# Side-chain changes in an antibody Fv modelled against a bacterial N-acetyltransferase

Target, a bacterial N-acetyltransferase: MKIFETQRLILRELKIEDISSLFQILNDKDTMSYYPSTYDISGVTKWIEKNMNSYRENGFGLWAVLLKKNNQFIGQCGISLQNINGKIVPEIGYHINKNFWNNGYATESAKACLEFGFKNLRLDEIFIHTYIKNIASQRIAEKIGMTKLYEYEKLLIAHNVKWNHVVYSKKC

Starting Fv: VH: QVQLVQSGAELKKPGSSVKVSCKASGYTFNSPSMNWVKQAPGQGLEWIGRIMVQVNLTHYNQDFKDKATLTVDKSTNTAYMELSSLRSEDTAVYYCARLENGTAKDWGQGTLVTVSS VL: DIQMTQSPSTLSASVGDRVTITCKASENDPRTLSWYQQKPGKAPKLLIYGASNLETGVPSRFSGSGSGTDFTLTISSLQPDDFATYYCGQLLKVIITFGQGTKVEVK

The two are predicted to dock like this:
Amino acid sequence: MKIFETQRLILRELKIEDISSLFQILNDKDTMSYYPSTYDISGVTKWIEKNMNSYRENGFGLWAVLLKKNNQFIGQCGISLQNINGKIVPEIGYHINKNFWNNGYATESAKACLEFGFKNLRLDEIFIHTYIKNIASQRIAEKIGMTKLYEYEKLLIAHNVKWNHVVYSKKC
Amino acid sequence: QVQLVQSGAELKKPGSSVKVSCKASGYTFNSPSMNWVKQAPGQGLEWIGRIMVQVNLTHYNQDFKDKATLTVDKSTNTAYMELSSLRSEDTAVYYCARLENGTAKDWGQGTLVTVSS
Amino acid sequence: DIQMTQSPSTLSASVGDRVTITCKASENDPRTLSWYQQKPGKAPKLLIYGASNLETGVPSRFSGSGSGTDFTLTISSLQPDDFATYYCGQLLKVIITFGQGTKVEVK
């Protein structure tokens, strides 16, 4: 189901047919370099199913990002409920296929998701949190009008490591 | 063990309002929504609406959007449903229910609201 | 609006009978298609989720099947505890819809 469009992009719900395209993104080490691991096919399948459940229950999730001009799948962007430093909050998340980096697509989609979250979902405050070394993600948060709030040490339980994360937000 | 405990029965006059509570225990508040369901005497189940506990986001059945208001108090793990401008057709048992994976897995015991002059 | 229609509305049966209840939806998502049992004065109880998956603690004589527009709850051999009202339900497009119910009565 199409959710909205931007100048160059279409955002629609993820579907099972997106597994192969999303796998190319979430299994890629360059794209996932600021995450402790990549996803295998089983992990991507579970990711899509989790988002499909979220659309039904919450009315949001991470959506497929397509180019308007040719309907090419280039990534995902949307809103999910995340535990940030002990609080469950709505967060913007995104991953763009590295072949489409440096075209402003992540910023374009994230800004549109922020506006959708305030206007259509009536959310009061929306967050981004990211590994402190992920400068690109921090710049996107700033470009869409978010303010840096704080940093915290996040325990990555599956990998038994602690990474410092920075938290950004914008209030409606 | 998930438990949903609702407030007691209410007897109300037409035109008044009522606030039904649903206190939750035995699960974390990080995922499930709280749903409300009406069952009029001798009738089936009718979904009223849902509140996402952690972000205070609501969805309403169109038939109830001007009748019901859903809120939550996270500090006490308690969801509330307020019914306004009560009429005789609002006489029903009202249930709270927790969704898990899109289905109503846990239900409160029900609260009878009787509207009578 | 999404509508769910159950049939029959009332069913008379004896202990040991095979009971079949159907639910037809104008639009559906079998991943949230569910069946509930309700006894007088009690809250509904989940029996089947995802159209065919048996909820924990529910006897194996209950089963769910179907896809597309038609879904079925089956009780393979009716027991005295199974005289109750049964509802189908689903979550679709953020809306929960229930069927009107099927009362299973002693014959």

The site centered on a target helix carrying R56, E57 and N58, with hydrophobic F60, L81 and I88 nearby. HC and LC mark the binder's heavy and light chains, each numbered sequentially. All structures and changes in binding were predicted by computation, and none was measured.

## 1. HC R50H/L99W

HC R50H/L99W scored below the starting sequence, which remained the parent. R50 in CDR-H2 had hydrogen-bonded to the backbone of target E57, while L99 in CDR-H3 packed against that residue. The variant could not be placed reliably, perhaps because histidine was too short or tryptophan too bulky.

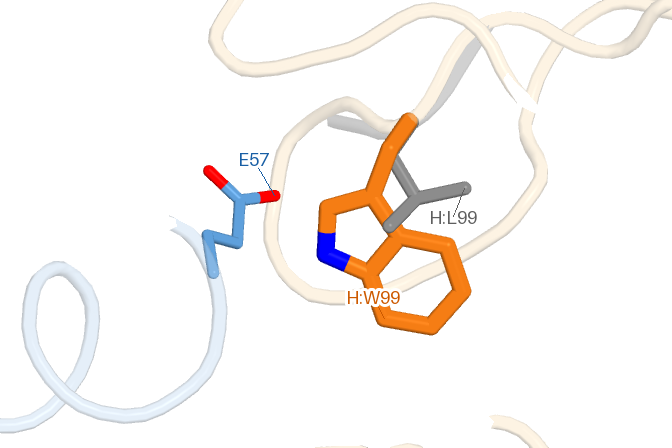
HC L99W overlaid on the parent pose near target E57, with the old side chain gray, the new one orange and target residues blue. Here and below, any dashes link polar atoms that lie close in one sampled model; only those that persist from model to model count as bonds in the text.

## 2. HC G102S

HC G102S scored above the parent sequence and replaced it. This CDR-H3 glycine had made no consistent contact. Serine hydrogen-bonded to target N53 and E57, with its backbone also bonding to E57, so a small hydroxyl apparently suited this polar surface.

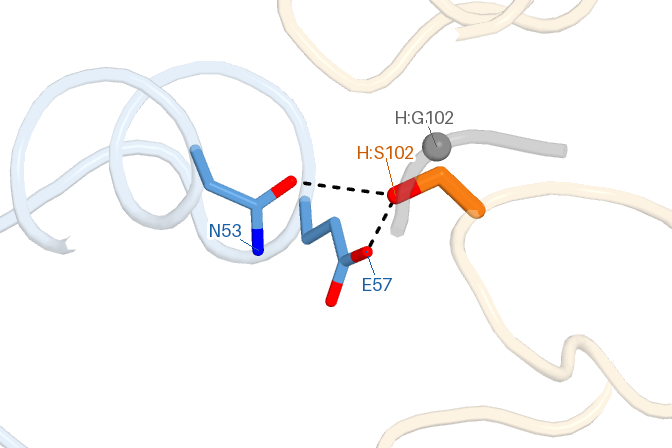
HC G102S with target N53 and E57.

## 3. HC N101Q and LC T32A

Combining HC N101Q with LC T32A gave a variant that scored above the parent sequence and was kept. Q101 grazed target N53 as well as E57. In CDR-L1, alanine packed against target R56, which threonine had only brushed. The smaller residue may have allowed a closer approach, although neither change was isolated.

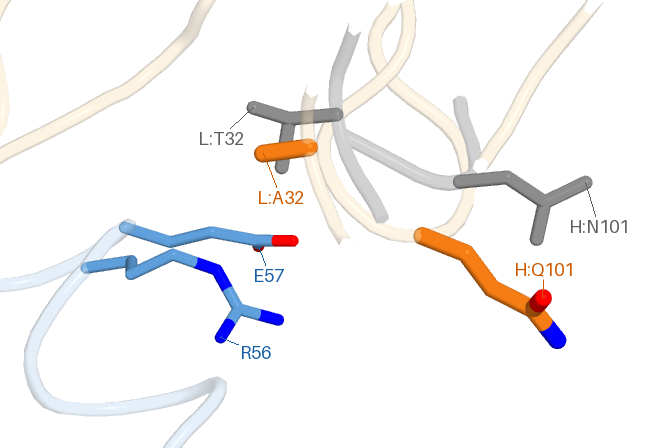
LC T32A and HC N101Q with target R56 and E57.

## 4. HC L57Y

HC L57Y scored below the parent sequence. The CDR-H2 leucine had lightly touched target N58, F60, L121 and L123, whereas tyrosine packed against F60 and L123. These contacts did not explain the decline.

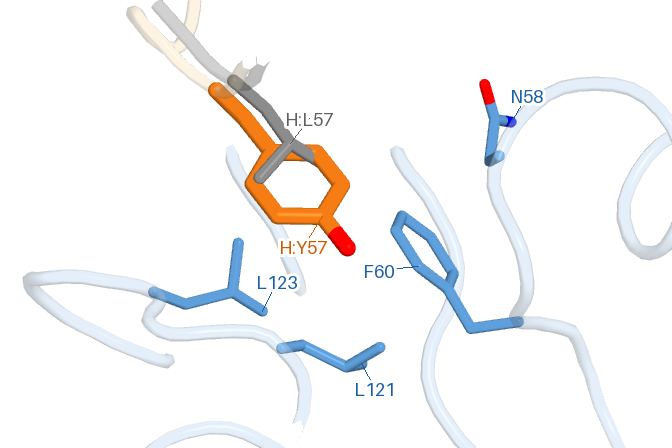
HC L57Y with target N58, F60, L121 and L123.

## 5. LC D29S/L91Q

LC D29S/L91Q scored far below the parent sequence and yielded no dependable pose. D29 in CDR-L1 had formed a salt bridge with target R56, and L91 in CDR-L3 had packed against R56 and E57. The pair removed both a complementary charge and a nonpolar surface.

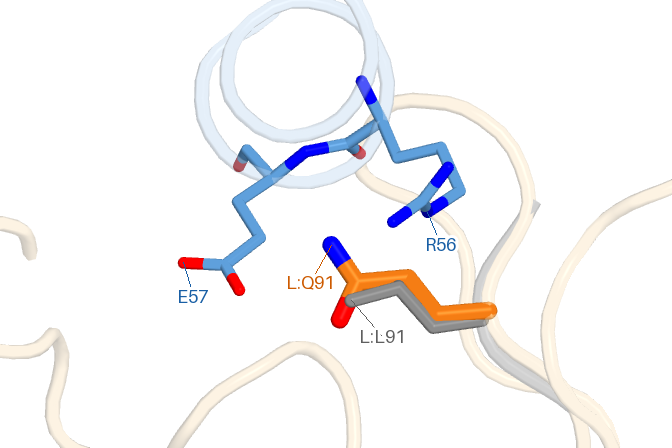
LC L91Q overlaid on the parent pose near target R56 and E57.

## 6. HC M52Q/Q54I and LC L91Y

With HC M52Q/Q54I and LC L91Y, the design scored far below the parent sequence. The original residues had packed against target N58, I88 and the R56/E57 pair, respectively. The new binding mode was uncertain. Added polarity at HC 52 or bulk at LC 91 could have interfered, but the changes were not separable.

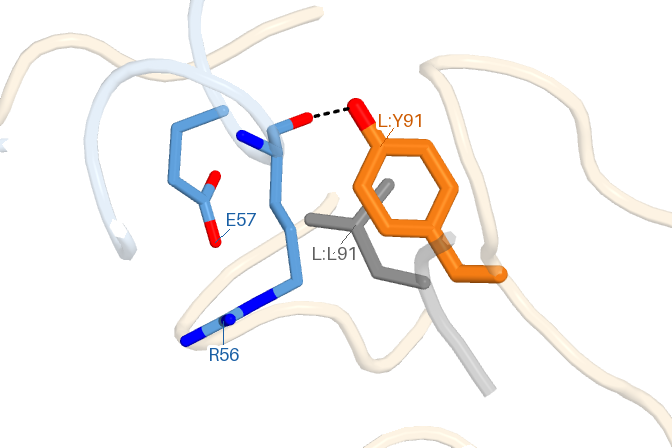
LC L91Y with target R56 and E57.

## 7. LC D29S

Alone, LC D29S scored far below the parent sequence, without a reliable pose. Neutral serine could not replace the salt bridge to target R56, suggesting that this charge pair anchored the interface. This change could by itself account for trial 5.

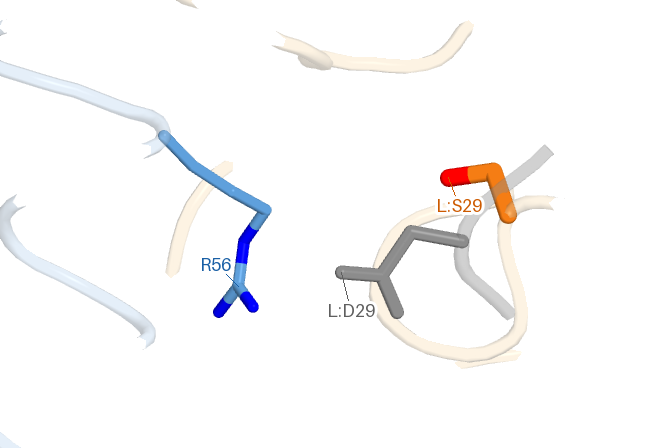
LC D29S overlaid on the parent pose near target R56.

## 8. LC D29R/L91N

The LC D29R/L91N variant scored far below the parent sequence, and its placement was unresolved. Arginine put a like charge where aspartate had paired with target R56, while asparagine offered less nonpolar surface to R56 and E57. Losing the salt bridge was probably sufficient.

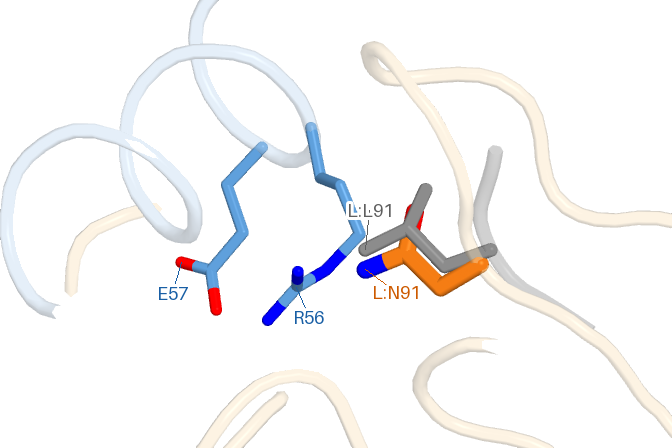
LC L91N overlaid on the parent pose near target R56 and E57.

## 9. LC A32M/K93R

LC A32M/K93R scored far below the parent sequence. A32 had packed against target R56, which K93 in CDR-L3 only skimmed. Methionine may have crowded R56, or arginine may have repelled it, but no trustworthy pose emerged to distinguish these possibilities.

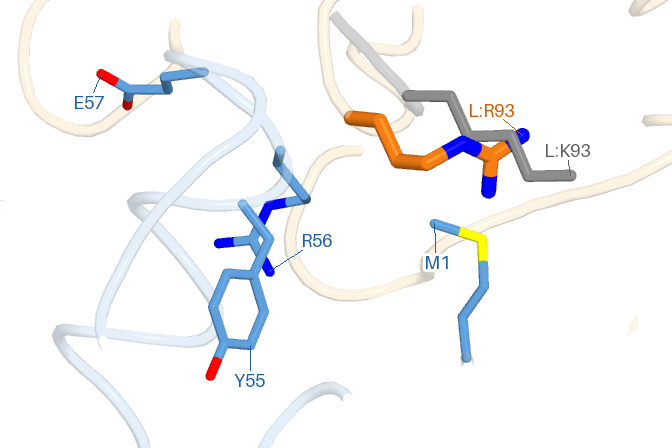
LC K93R overlaid on the parent pose near target M1, Y55, R56 and E57.

## 10. HC M52I/Q54A and LC L91I

Together, HC M52I/Q54A and LC L91I scored above the parent sequence and were carried forward. Each kept its target partners: N58 for I52, I88 for A54, and R56 and E57 for I91. HC V55 gained contact with target L123, while LC D29 lost its packing on R56 but kept the salt bridge. Compact aliphatic residues seemed to fit, though individual contributions were unknown.

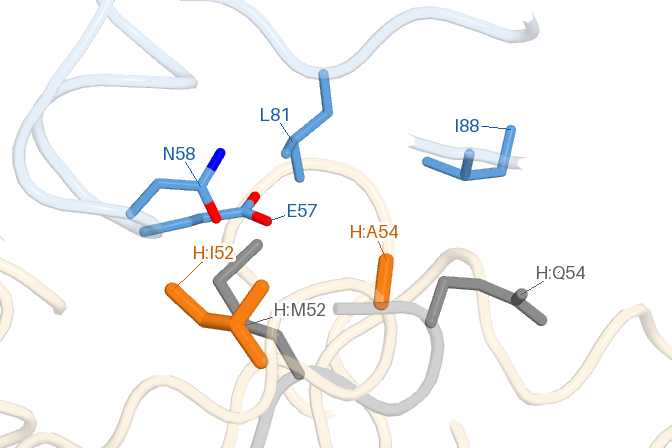
HC M52I/Q54A with target E57, N58, L81 and I88.

## 11. HC S102H and LC D29W

HC S102H with LC D29W scored far below the parent sequence. Histidine kept one hydrogen bond to target E57 but merely packed against N53. Tryptophan exchanged the R56 salt bridge for contact with target M52, and LC A32 lost R56. A new HC S33 hydrogen bond to E57 evidently did not compensate.

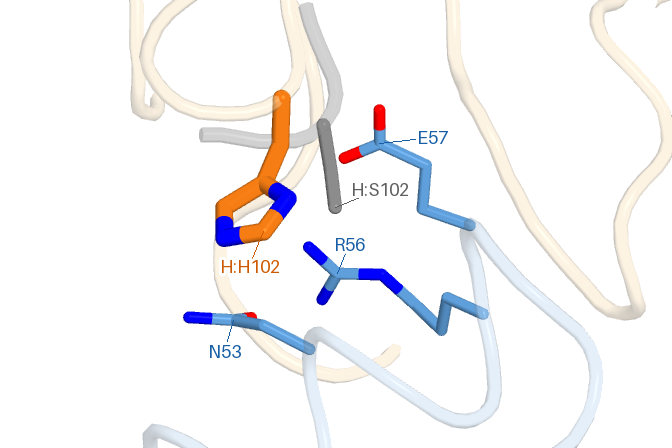
HC S102H with target N53, R56 and E57.

## 12. HC S102V and LC I91V

Pairing HC S102V with LC I91V scored about level with the parent sequence, which was retained. V102 traded serine's hydrogen bonds for packing against target N53 and R56, and V91 kept R56 but lost E57. Gains elsewhere may have offset this: HC S33 hydrogen-bonded to E57, HC H59 packed against N58, and LC D29 packed against R56.

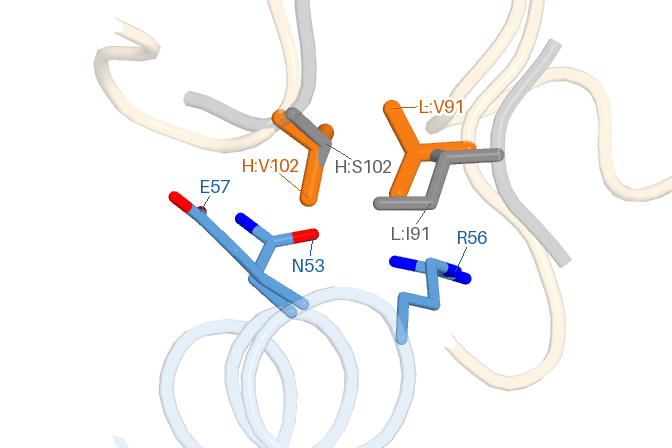
HC S102V and LC I91V with target N53, R56 and E57.

## 13. HC L57F/L99F

HC L57F/L99F scored far below the parent sequence. F57 packed against target L121 but lost leucine's light contacts with N58 and F60, and F99 no longer held E57. HC H59 exchanged its hydrogen bond to the N58 backbone for packing. As in trials 1 and 4, aromatic rings appeared to fit poorly in place of these leucines.

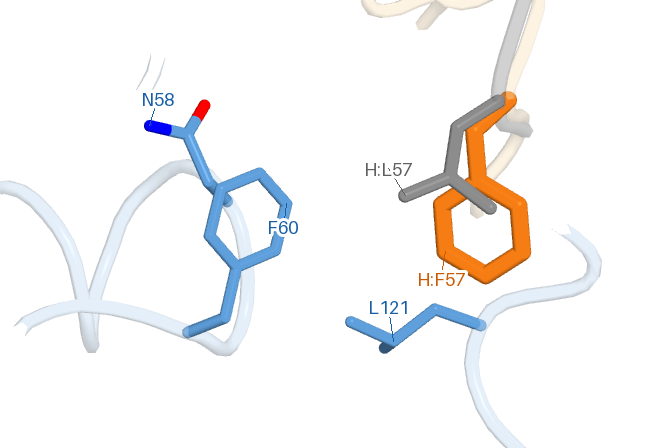
HC L57F with target N58, F60 and L121.

## 14. HC I52E and LC R31E/K93Q

The combination of HC I52E and LC R31E/K93Q scored far below the parent sequence and gave no credible pose. I52 had packed against target N58, while R31 and K93 lay near R56. Removing like charges beside R56 might have seemed helpful, but the new glutamates may have been repelled by target acids such as E57.

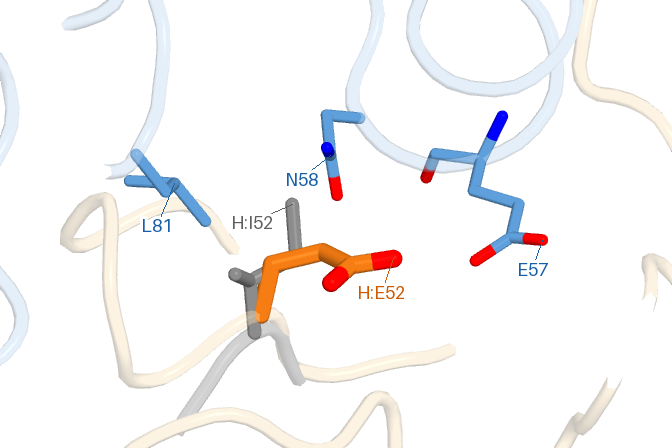
HC I52E overlaid on the parent pose near target E57, N58 and L81.

## 15. HC S31Q/V55I

HC S31Q/V55I scored above the parent sequence and succeeded it. Position 31 in CDR-H1 made no consistent contact before or after. At 55, valine had packed against target P90 and L123, whereas isoleucine met L81. The larger side chain may have filled this hydrophobic patch better, but it was not tested alone.

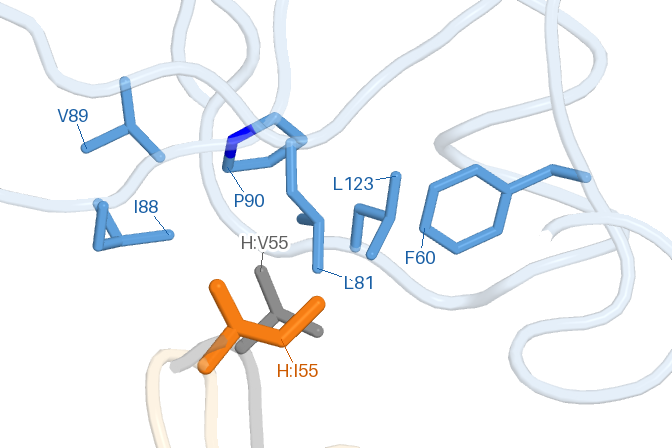
HC V55I with target F60, L81, I88, P90 and L123.

## 16. HC T103S and LC V94T

With HC T103S and LC V94T, the design scored about the same as the parent sequence, and neither change was kept. HC 103 still lacked a lasting contact. LC 94 preserved its backbone-to-backbone hydrogen bond with target R56, which needs no particular side chain, and HC H59 gained packing against N58.

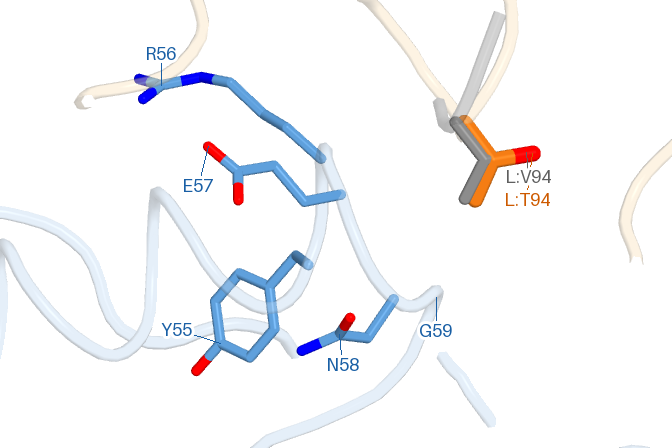
LC V94T with target Y55 through G59.

## 17. HC P32Y and LC K93R/V94T

HC P32Y with LC K93R/V94T scored above the parent sequence and was adopted. Neither residue at HC 32 held a target contact, R93 packed against target M1 as lysine had, and T94 kept the R56 backbone bond. HC H59 gained packing against N58, as it had without benefit in trial 16, so the contacts left the improvement unexplained. The tolerance of R93 here pointed to A32M as the likelier problem in trial 9.

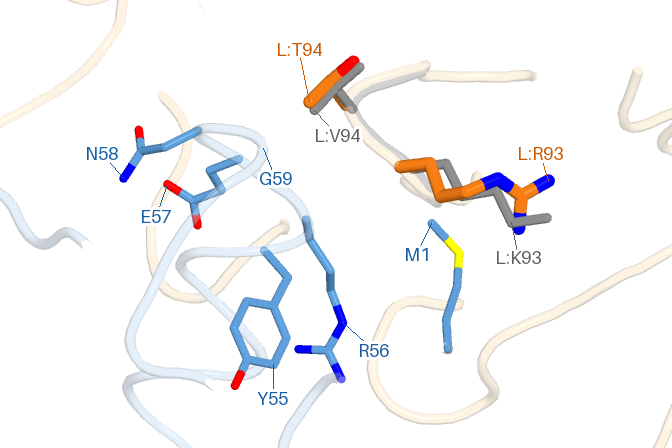
LC K93R/V94T with target M1 and Y55 through G59.

## Final design and target preferences

Best design: VH: QVQLVQSGAELKKPGSSVKVSCKASGYTFNQYSMNWVKQAPGQGLEWIGRIIVAINLTHYNQDFKDKATLTVDKSTNTAYMELSSLRSEDTAVYYCARLEQSTAKDWGQGTLVTVSS VL: DIQMTQSPSTLSASVGDRVTITCKASENDPRALSWYQQKPGKAPKLLIYGASNLETGVPSRFSGSGSGTDFTLTISSLQPDDFATYYCGQILRTIITFGQGTKVEVK

This design carried HC S31Q/P32Y/M52I/Q54A/V55I/N101Q/G102S and LC T32A/L91I/K93R/V94T. It scored far above the start, with a confidently predicted interface. In that model, HC Q31 also packed against target I88, and LC R31 contacted target I16 and formed a salt bridge with E49.

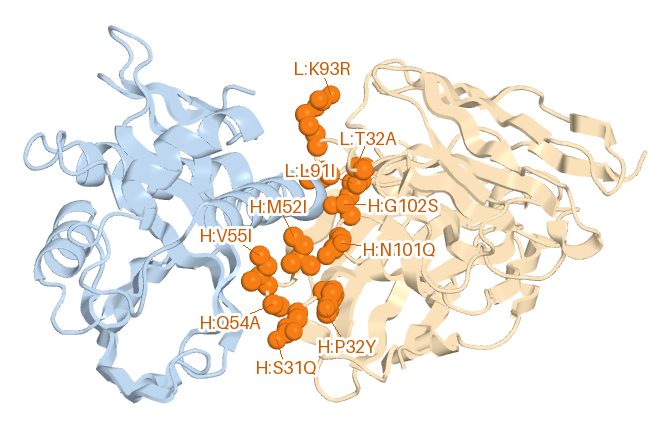
The final complex, with the target pale blue, the binder pale orange and side chains differing from the start as orange spheres.

The predictions favored a binder built around target R56, E57 and N58. R56 was best met by aspartate at LC 29, a small residue at LC 32, an aliphatic one at LC 91 and a backbone hydrogen bond from LC 94. Serine at HC 102 suited N53 and E57, although valine was tolerated in one combination. HC R50 and H59 bonded to the target backbone, while HC L99 and I52 packed against E57 and N58. Aliphatic residues at HC 54 and 55 covered target I88, L81 and P90.

The predictions most clearly disfavored replacing LC D29. Aromatics at HC 57 or 99 also fared poorly. On weaker evidence from combined changes, so did methionine at LC 32 and polar or charged residues at HC 52 and LC 91.